Our starting design was an antibody Fv modelled against the tellurite resistance protein TerB.

Target sequence: MEDTDLVASLIPAIEQQLESPETPFVKKTYERLMKDEETDEEDVLYMMAICLADESNRMFIDKRDFDIARYKELLDALPEIPQG

Starting design: VH: EVQLLESGGGLVQPGGSLRLSCAASGFTFSKNTMSWVRQAPGKGLEWVSSILAFMGFTYYADSVKGRFTISRDNSKNTLYLQMNSLRAEDTAVYYCARFTRRINNDPKFSPVWGQGTTVTVSS VL: QAVLTQPASLSASPGASASLTCTLRSGLNVGGYHIYWYQQKPGSPPQYLLRYKSDSNKQQGSGVPSRFSGSKDASANAGILLISGLQSEDEADYYCMITQNLKYVFGGGTKLTVL

Structure prediction before any mutation:
């Protein structure tokens, strides 16, 4: 199981956030990236999971709480991928 | 109308290699995740591999990992499966497929299957 | 332990209903998954029928009659394909599928016989 894709494993969390009234900016990012009807949903969900993984990793490294404002900034920058 | 046409199947001995192709039309190939699914004679469907469109990341079933390589050529609208170190249990019809999950429920992006190409691995 | 379990066969009469189950293994919660359903007739590739996650998040495949519908039974941890008003052409193999971390998993399939 060493080649388990940790980023892909966060996609269920992205889907929960898309349905949550507590994280409306997640749905807004999804809708913005899906504006082109031909855009692949799997790509969009993977990119958003990269952002979640980046902030979750920073939380661990920096020994702080999850930073919602930073998470939103990362999502707002998509399709530009965070450089960790 | 979306179409997927597989080719490259045939008879091969164990340990041999084959390269499957899937010609795609009717959609923007370069913007879609593409997959291979196989079905052994008299058996069910088994997902084999997928390649993401935007990032080019690849995923494999454990049963083929290290032996099969999925790739794509967006300039030719073609998906490939390079199959090496073939075994008898790889004998199957191989389908090219486009699977999408649609939160907005747009039916244009529903799953589509090809007609399949047959690979037989036998001594 | 199989990720998805489907009964191997099911029989029902013309005009009746068939309820095909797709049970997720323990440790997975059906509520969190989109359940895809495919029909396959002998000698043909699978055909997409529908996807169901919830009543507000579902999709009928193009041209698929409304007598095909999806649902879930949370207590059984299962996705359900309901086919009402069975017709002889509904005799086929039926597969469920889910996505796990961009990997796909199929059930073993159910052979539906219309007698």
């Amino acid at each position: 199981m060493e080649d388990t894709d940790l980023v892909a494993s966060l996609i269920p969390a992205i889907e929960q956030q898309l349905e949550s009234p507590e994280t409306p900016f997640v749905k807004k990012t999804y809708e913005r990236l899906m504006k082109d009807e031909e855009t692949d949903e799997e790509d969009v969900l993977y990119m958003m999971a990269i952002c979640l993984a980046d902030e979750s990793n920073r939380m661990f490294i920096d020994k702080r709480d999850f930073d919602i404002a930073r998470y939103k900034e990362l999502l707002d920058a998509l399709p530009e991928i965070p450089q960790g | 109308e979306v179409q997927l046409l597989e080719s490259g199947g045939g008879l091969v001995q164990p340990g041999g290699s084959l390269r499957l192709s899937c010609a795609a039309s009717g959609f923007t190939f370069s913007k879609n995740t593409m997959s291979w699914v196989r079905q052994a004679p008299g058996k069910g469907l088994e997902w084999v591999s997928s390649i993401l469109a935007f990032m080019g990341f690849t995923y494999y079933a454990d049963s083929v990992k290290g032996r099969f390589t999925i790739s794509r050529d967006n300039s030719k609208n073609t998906l490939y499966l390079q199959m090496n170190s073939l075994r008898a249990e790889d004998t199957a019809v191989y389908y090219c497929a486009r699977f999408t999950r649609r939160i907005n429920n747009d039916p244009k992006f529903s799953p589509v299957w090809g007609q399949g190409t047959t690979v037989t691995v036998s001594s | 332990q199989a990720v998805l379990t489907q009964p191997a066969s099911l029989s029902a009469s013309p005009g009746a209903s068939a309820s095909l189950t797709c049970t997720l293994r323990s440790g997975l919660n059906v509520g969190g998954y989109h359940i895809y359903w495919y029909q396959q007739k002998p000698g043909s590739p699978p055909q997409y029928l529908l996807r169901y996650k919830s009543d507000s998040n579902k999709q009928q495949g193009s041209g698929v009659p409304s007598r095909f519908s999806g649902s879930k039974d949370a207590s059984a941890n299962a996705g359900i394909l309901l086919i009402s008003g069975l017709q002889s052409e509904d005799e086929a193999d039926y597969y469920c599928m889910i996505t796990q971390n961009l990997k796909y998993v199929f059930g073993g399939g159910t052979k539906l016989t219309v007698l």

Every structure here was predicted, and every outcome reflects a computed assessment of the interface, not a measurement. Numbering is sequential along each chain, with no antibody scheme, and residues called heavy or light belong to the binder.

The antibody sat across a strongly acidic surface. Its heavy loops gathered around target Asp36 to Asp43, with heavy Arg101 forming salt bridges to target Glu15 and Glu41. Alongside, light Leu102 nestled among target Ala8, Ile11, Glu42 and Tyr46. Each mutant was built on the working design, the best so far, and compared with it.

## Mutant 1

We began with heavy F57E/F109K and light N101D, and the modelled interaction got weaker. Heavy Phe57 had rested on target Tyr46, heavy Phe109 on target Glu37 and Glu38, and light Asn101 on target Ala8 and Ser9. The mutant could not be placed reliably, so the cause stayed unclear.

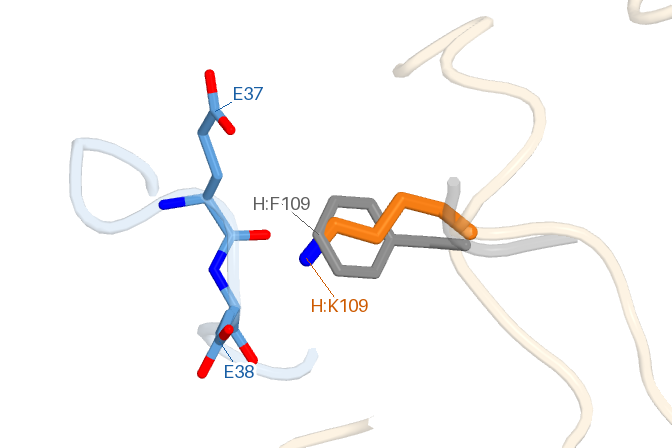
Heavy F109K is overlaid on the earlier pose near target Glu37 and Glu38, with the old side chain gray, the new one orange and target residues blue. Only one of the repeated predictions is pictured each time, with dashes for its possible hydrogen bonds; the description keeps to bonds found in a majority of the models.

## Mutant 2

Light L102F, on its own, made the antibody less likely to bind, by the model. This CDR-L3 leucine had fitted between target Ile11 and Tyr46. The larger, stiffer ring may have suited that space poorly, though there was no dependable pose to check.

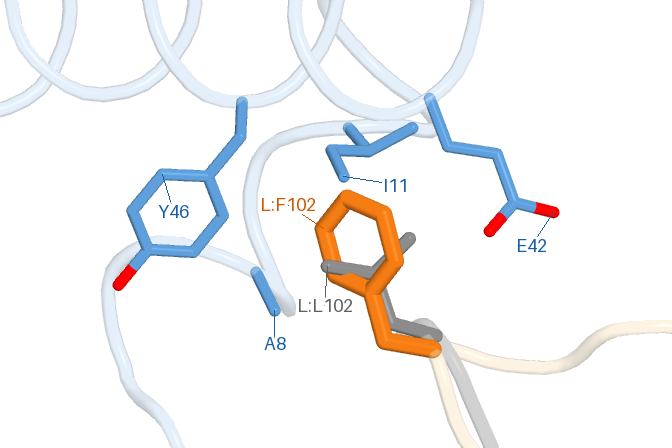
Light L102F is shown with target Ala8, Ile11, Glu42 and Tyr46.

## Mutant 3

With heavy F54K/R101K/I103Y, the modelled interaction got stronger. In CDR-H3, heavy Ile103 had leaned on target Tyr30. Tyrosine kept that contact and the backbone hydrogen bond to target Glu41, while spreading onto Glu15 and Leu18.

Heavy Lys101 paired with target Asp40 in place of Glu15 and Glu41, and heavy Lys54 left target Met47 but stayed against Asp43. Broader packing and added positive charge could both have helped. The three changes were carried forward together as the working design.

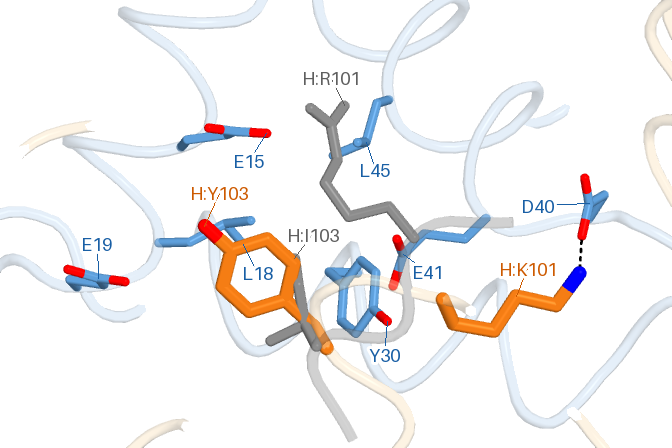
Heavy I103Y/R101K appears with target Glu15, Leu18, Tyr30, Asp40 and Glu41.

## Mutant 4

Heavy F57E/Y103H with light N101D left the modelled interaction about the same, and the changes were not kept. Heavy His103 gave up tyrosine's wide footprint but hydrogen-bonded to target Tyr30 and touched Met34, which may have compensated. Heavy Glu57 still lay on target Tyr46, while light residue 101 moved from target Ala8 to Pro12.

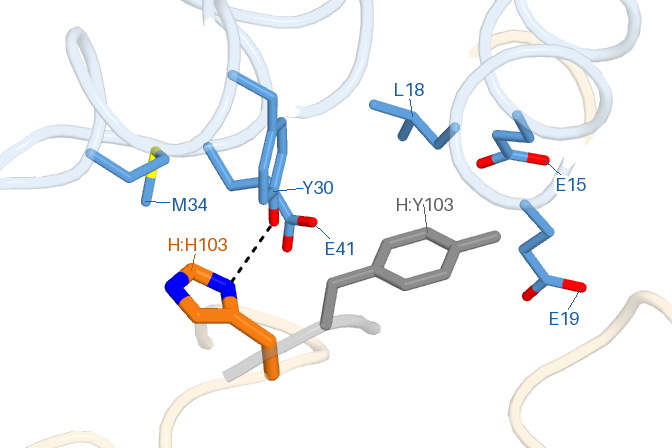
Heavy Y103H is drawn among target Glu15, Leu18, Tyr30, Met34 and Glu41.

## Mutant 5

Next came heavy L52H/K101V and light G32R, and the modelled interaction became far weaker. Valine could not replace the salt bridge from heavy Lys101 to target Asp40, a plausible cost. The other two positions had only grazed the target. Without a trustworthy pose, the contacts could not settle the cause.

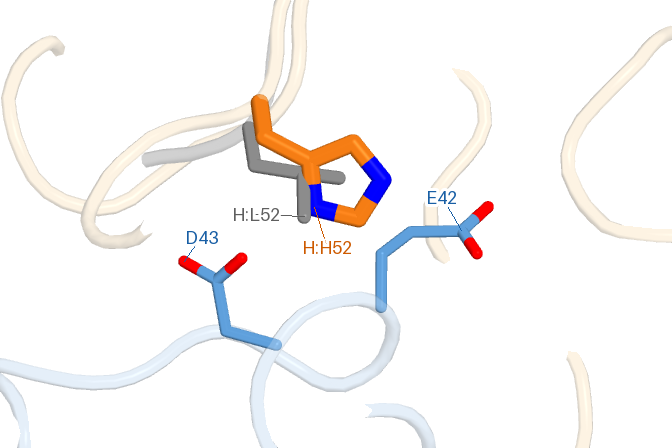
Heavy L52H is shown beside target Glu42 and Asp43.

## Mutant 6

Heavy T33I/F57R plus light Y104H weakened the modelled interaction. Heavy Ile33 kept the backbone hydrogen bond to target Asp40 but lacked threonine's hydroxyl for the side-chain bond, and light His104 lost tyrosine's bond to target Glu42. Heavy Arg57 gained a salt bridge to target Asp5, apparently not enough to offset the losses.

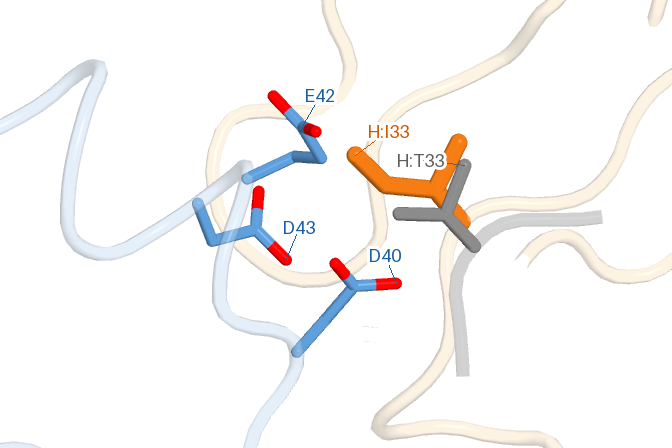
Heavy T33I appears with target Asp40, Glu42 and Asp43.

## Mutant 7

The mutant carrying heavy F57K/R102K and light Q100H was more likely to bind, by the model, and became the working design. Light His100 reached target Met1, where glutamine had had no steady partner, and heavy Lys57 stayed on target Tyr46. Heavy Lys102 kept the salt bridge to target Glu15 but dropped arginine's bridges to Glu41 and Glu42. This comparison alone could not divide the credit.

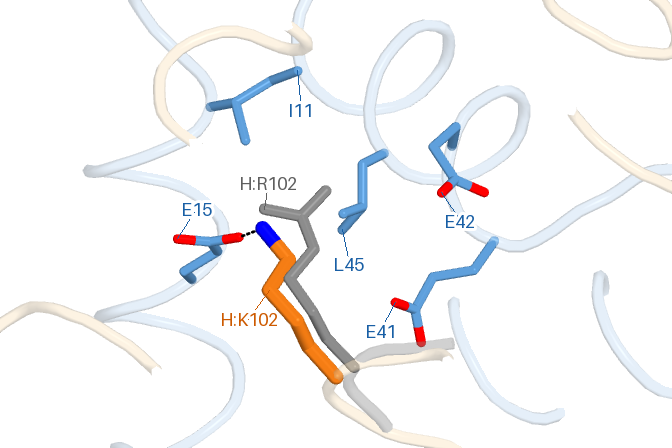
Heavy R102K is shown with target Glu15, Glu41 and Glu42.

## Mutant 8

Heavy K102R put the arginine back, and the modelled interaction got weaker. Here was an isolated comparison: lysine was preferred in this setting, so it stayed. The contacts did not explain why, since arginine retained target Glu15 and added a bridge to Glu41. An extra salt bridge was no guarantee of a gain.

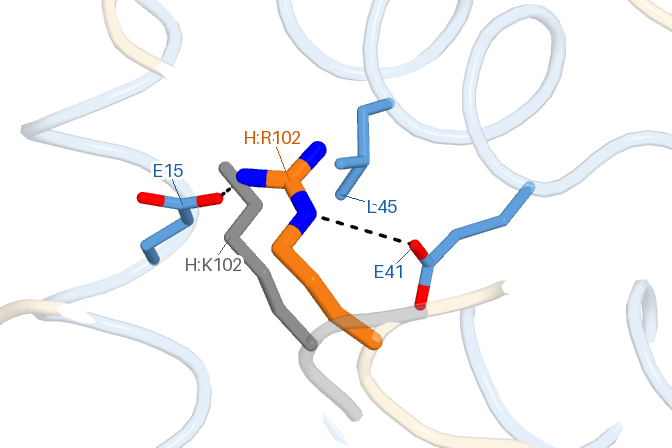
Heavy K102R is drawn near target Glu15, Glu41 and Leu45.

## Mutant 9

By the model, heavy T33N with light L102F/K103N was far less likely to bind. Heavy Thr33 had hydrogen-bonded to target Asp40 and Glu42, whereas light Lys103 had only brushed target Asp3. No reliable arrangement emerged. Light L102F was a suspect, having hurt on its own, but disturbing the threonine's bonds may have contributed.

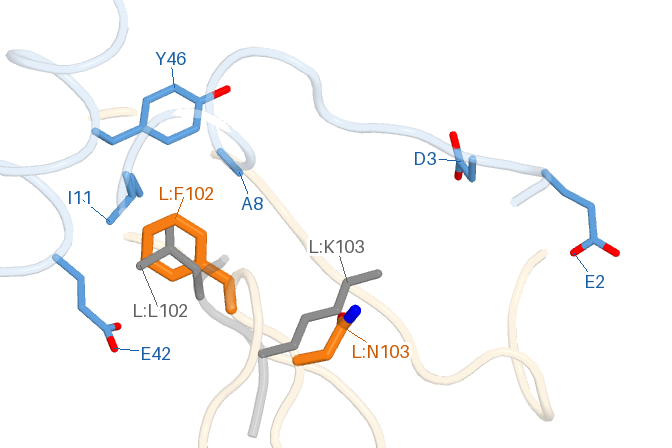
Light L102F/K103N appears with target Asp3, Ala8, Ile11, Glu42 and Tyr46.

## Mutant 10

A single change, heavy P111N, strengthened the modelled interaction and joined the working design. Neither residue made steady contact with the target. Elsewhere, heavy Asn104 gained a backbone hydrogen bond to target Tyr30 and contact with Met34, and heavy Lys31 paired with target Glu38, although light Tyr104 lost its bond to target Glu42. Proline restricts the backbone, so replacing it may have let CDR-H3 settle differently.

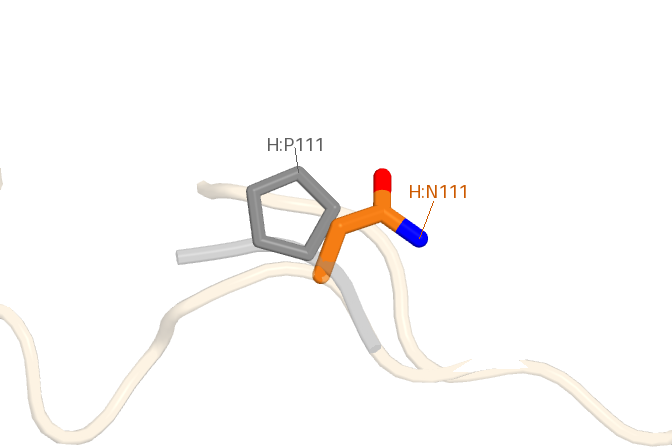
Heavy P111N is shown with no target residue near enough to draw.

## Mutant 11

When heavy L52Y was combined with light N101D/L102F, the modelled interaction got much weaker. Light Phe102 lay against target Asp5, Ala8 and Ser9, abandoning leucine's contacts with target Ile11, Glu42 and Tyr46. Light Asp101 lost asparagine's hydrogen bond to target Asp3, though the same change had been tolerated within mutant 4. Heavy Tyr52 kept the same neighbours as before. A poorly fitting light Phe102 again seemed a likely contributor.

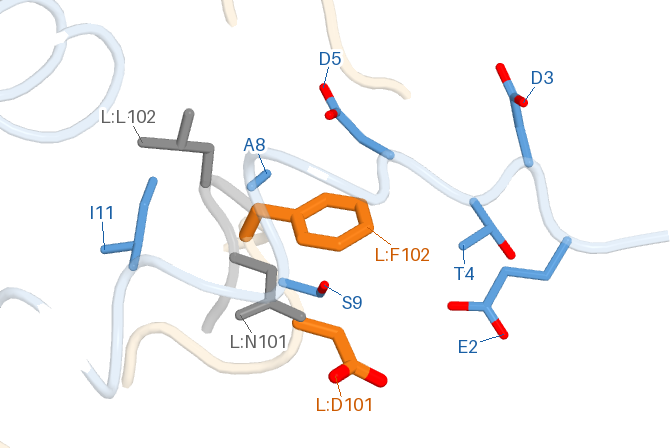
Light L102F/N101D is drawn with target Asp3, Asp5, Ala8, Ser9 and Ile11.

## Mutant 12

Heavy N32D/M55F/Y103M left the antibody much less likely to bind, by the model. Heavy Phe55 extended methionine's contacts to target Ile50 and Ile81, but heavy Met103 held none of tyrosine's, and the pose shifted. Heavy residue 32 still only skimmed target Asp40. The loss in CDR-H3 may have outweighed the added packing.

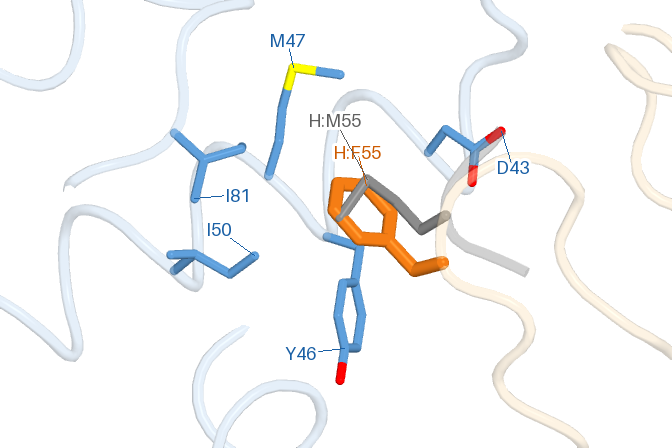
Heavy M55F appears with target Asp43, Tyr46, Met47, Ile50 and Ile81.

## Mutant 13

With heavy N32H/K102G/Y103H, the modelled interaction was far weaker. Heavy Gly102 kept the backbone bond to target Glu41 but had no side chain to pair with Glu15. Heavy His103 also lost target Glu15, along with Leu18 and Glu19, while heavy residue 32 remained peripheral. Because histidine at heavy 103 had been tolerated within mutant 4, suspicion fell on the missing lysine or on the combination.

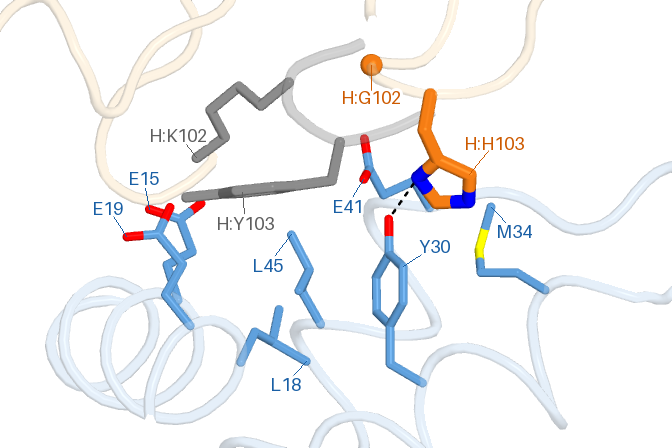
Heavy Y103H/K102G is shown among target Glu15, Leu18, Glu19, Tyr30 and Glu41.

## Mutant 14

Heavy M55L/Y103F and light Y104H gave a weaker modelled interaction. Heavy Phe103 preserved the ring's packing but, lacking a hydroxyl, lost the hydrogen bond to target Glu15. Heavy Leu55 no longer reached target Met47, and light His104 lost a faint contact with target Glu42. Any of these could have mattered.

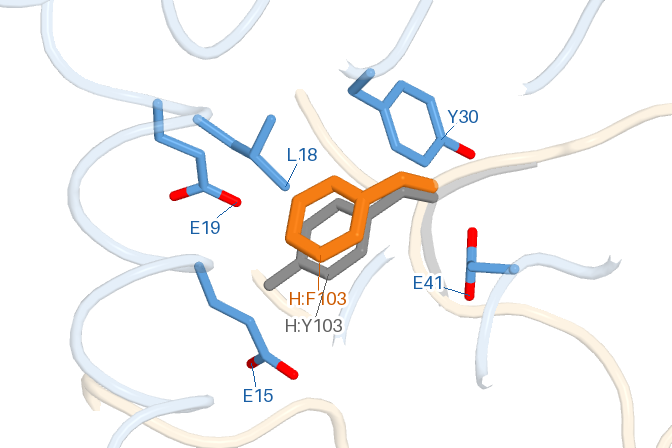
Heavy Y103F is drawn with target Glu15, Leu18, Glu19, Tyr30 and Glu41.

## Mutant 15

After heavy M55V/K57I and light Y104R, binding was less likely, by the model. Light Arg104 gained a salt bridge to target Glu42, but heavy Lys101 lost its bridge to target Asp40. Heavy Val55 fell short of target Met47, and heavy Ile57 remained on target Tyr46. The new charge pair may simply have come at the expense of existing contacts.

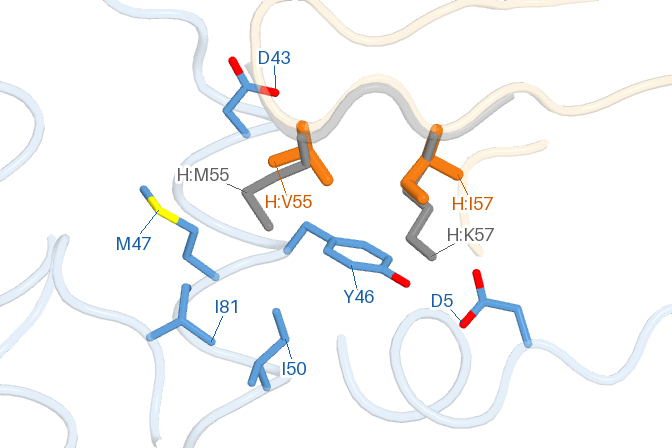
Heavy M55V/K57I appears with target Asp5, Asp43, Tyr46 and Met47.

## What the predictions favored

The best design was mutant 10, carrying heavy F54K/F57K/R101K/R102K/I103Y/P111N and light Q100H. Its modelled interaction was far stronger than the starting design's, and its interface was confidently predicted.

Final design: VH: EVQLLESGGGLVQPGGSLRLSCAASGFTFSKNTMSWVRQAPGKGLEWVSSILAKMGKTYYADSVKGRFTISRDNSKNTLYLQMNSLRAEDTAVYYCARFTKKYNNDPKFSNVWGQGTTVTVSS VL: QAVLTQPASLSASPGASASLTCTLRSGLNVGGYHIYWYQQKPGSPPQYLLRYKSDSNKQQGSGVPSRFSGSKDASANAGILLISGLQSEDEADYYCMITHNLKYVFGGGTKLTVL

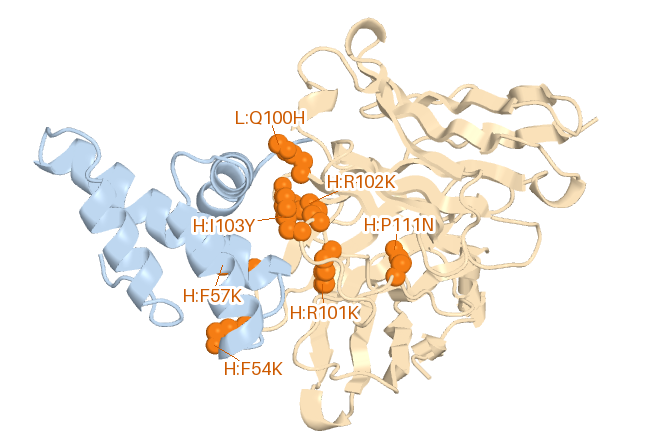
The whole final complex is shown with the target pale blue, the binder pale orange and side chains that differ from the start as orange spheres.

So what did TerB want? The predictions favored a CDR-H3 pairing positive charge with a polar aromatic ring: heavy Lys101 at target Asp40 and Glu42, heavy Lys102 at target Glu15, and heavy Tyr103 spanning target Glu15, Leu18, Glu19 and Tyr30. Around it, heavy Thr33 offered a hydroxyl to target Asp40, the backbone of heavy residues 53 to 55 held target Asp43, and the long heavy Met55 reached target Met47. Light Leu102 supplied aliphatic packing against target Ile11 and Tyr46.

The firmest preferences came from single changes: leucine over phenylalanine at light 102, lysine over arginine at heavy 102, and asparagine over proline at heavy 111. More tentatively, the predictions argued against replacing heavy Thr33 or Met55, removing the charge at heavy 101 or 102, or putting a nonpolar residue at heavy 103. Even on this acidic target, they favored preserving a good fit over simply adding salt bridges.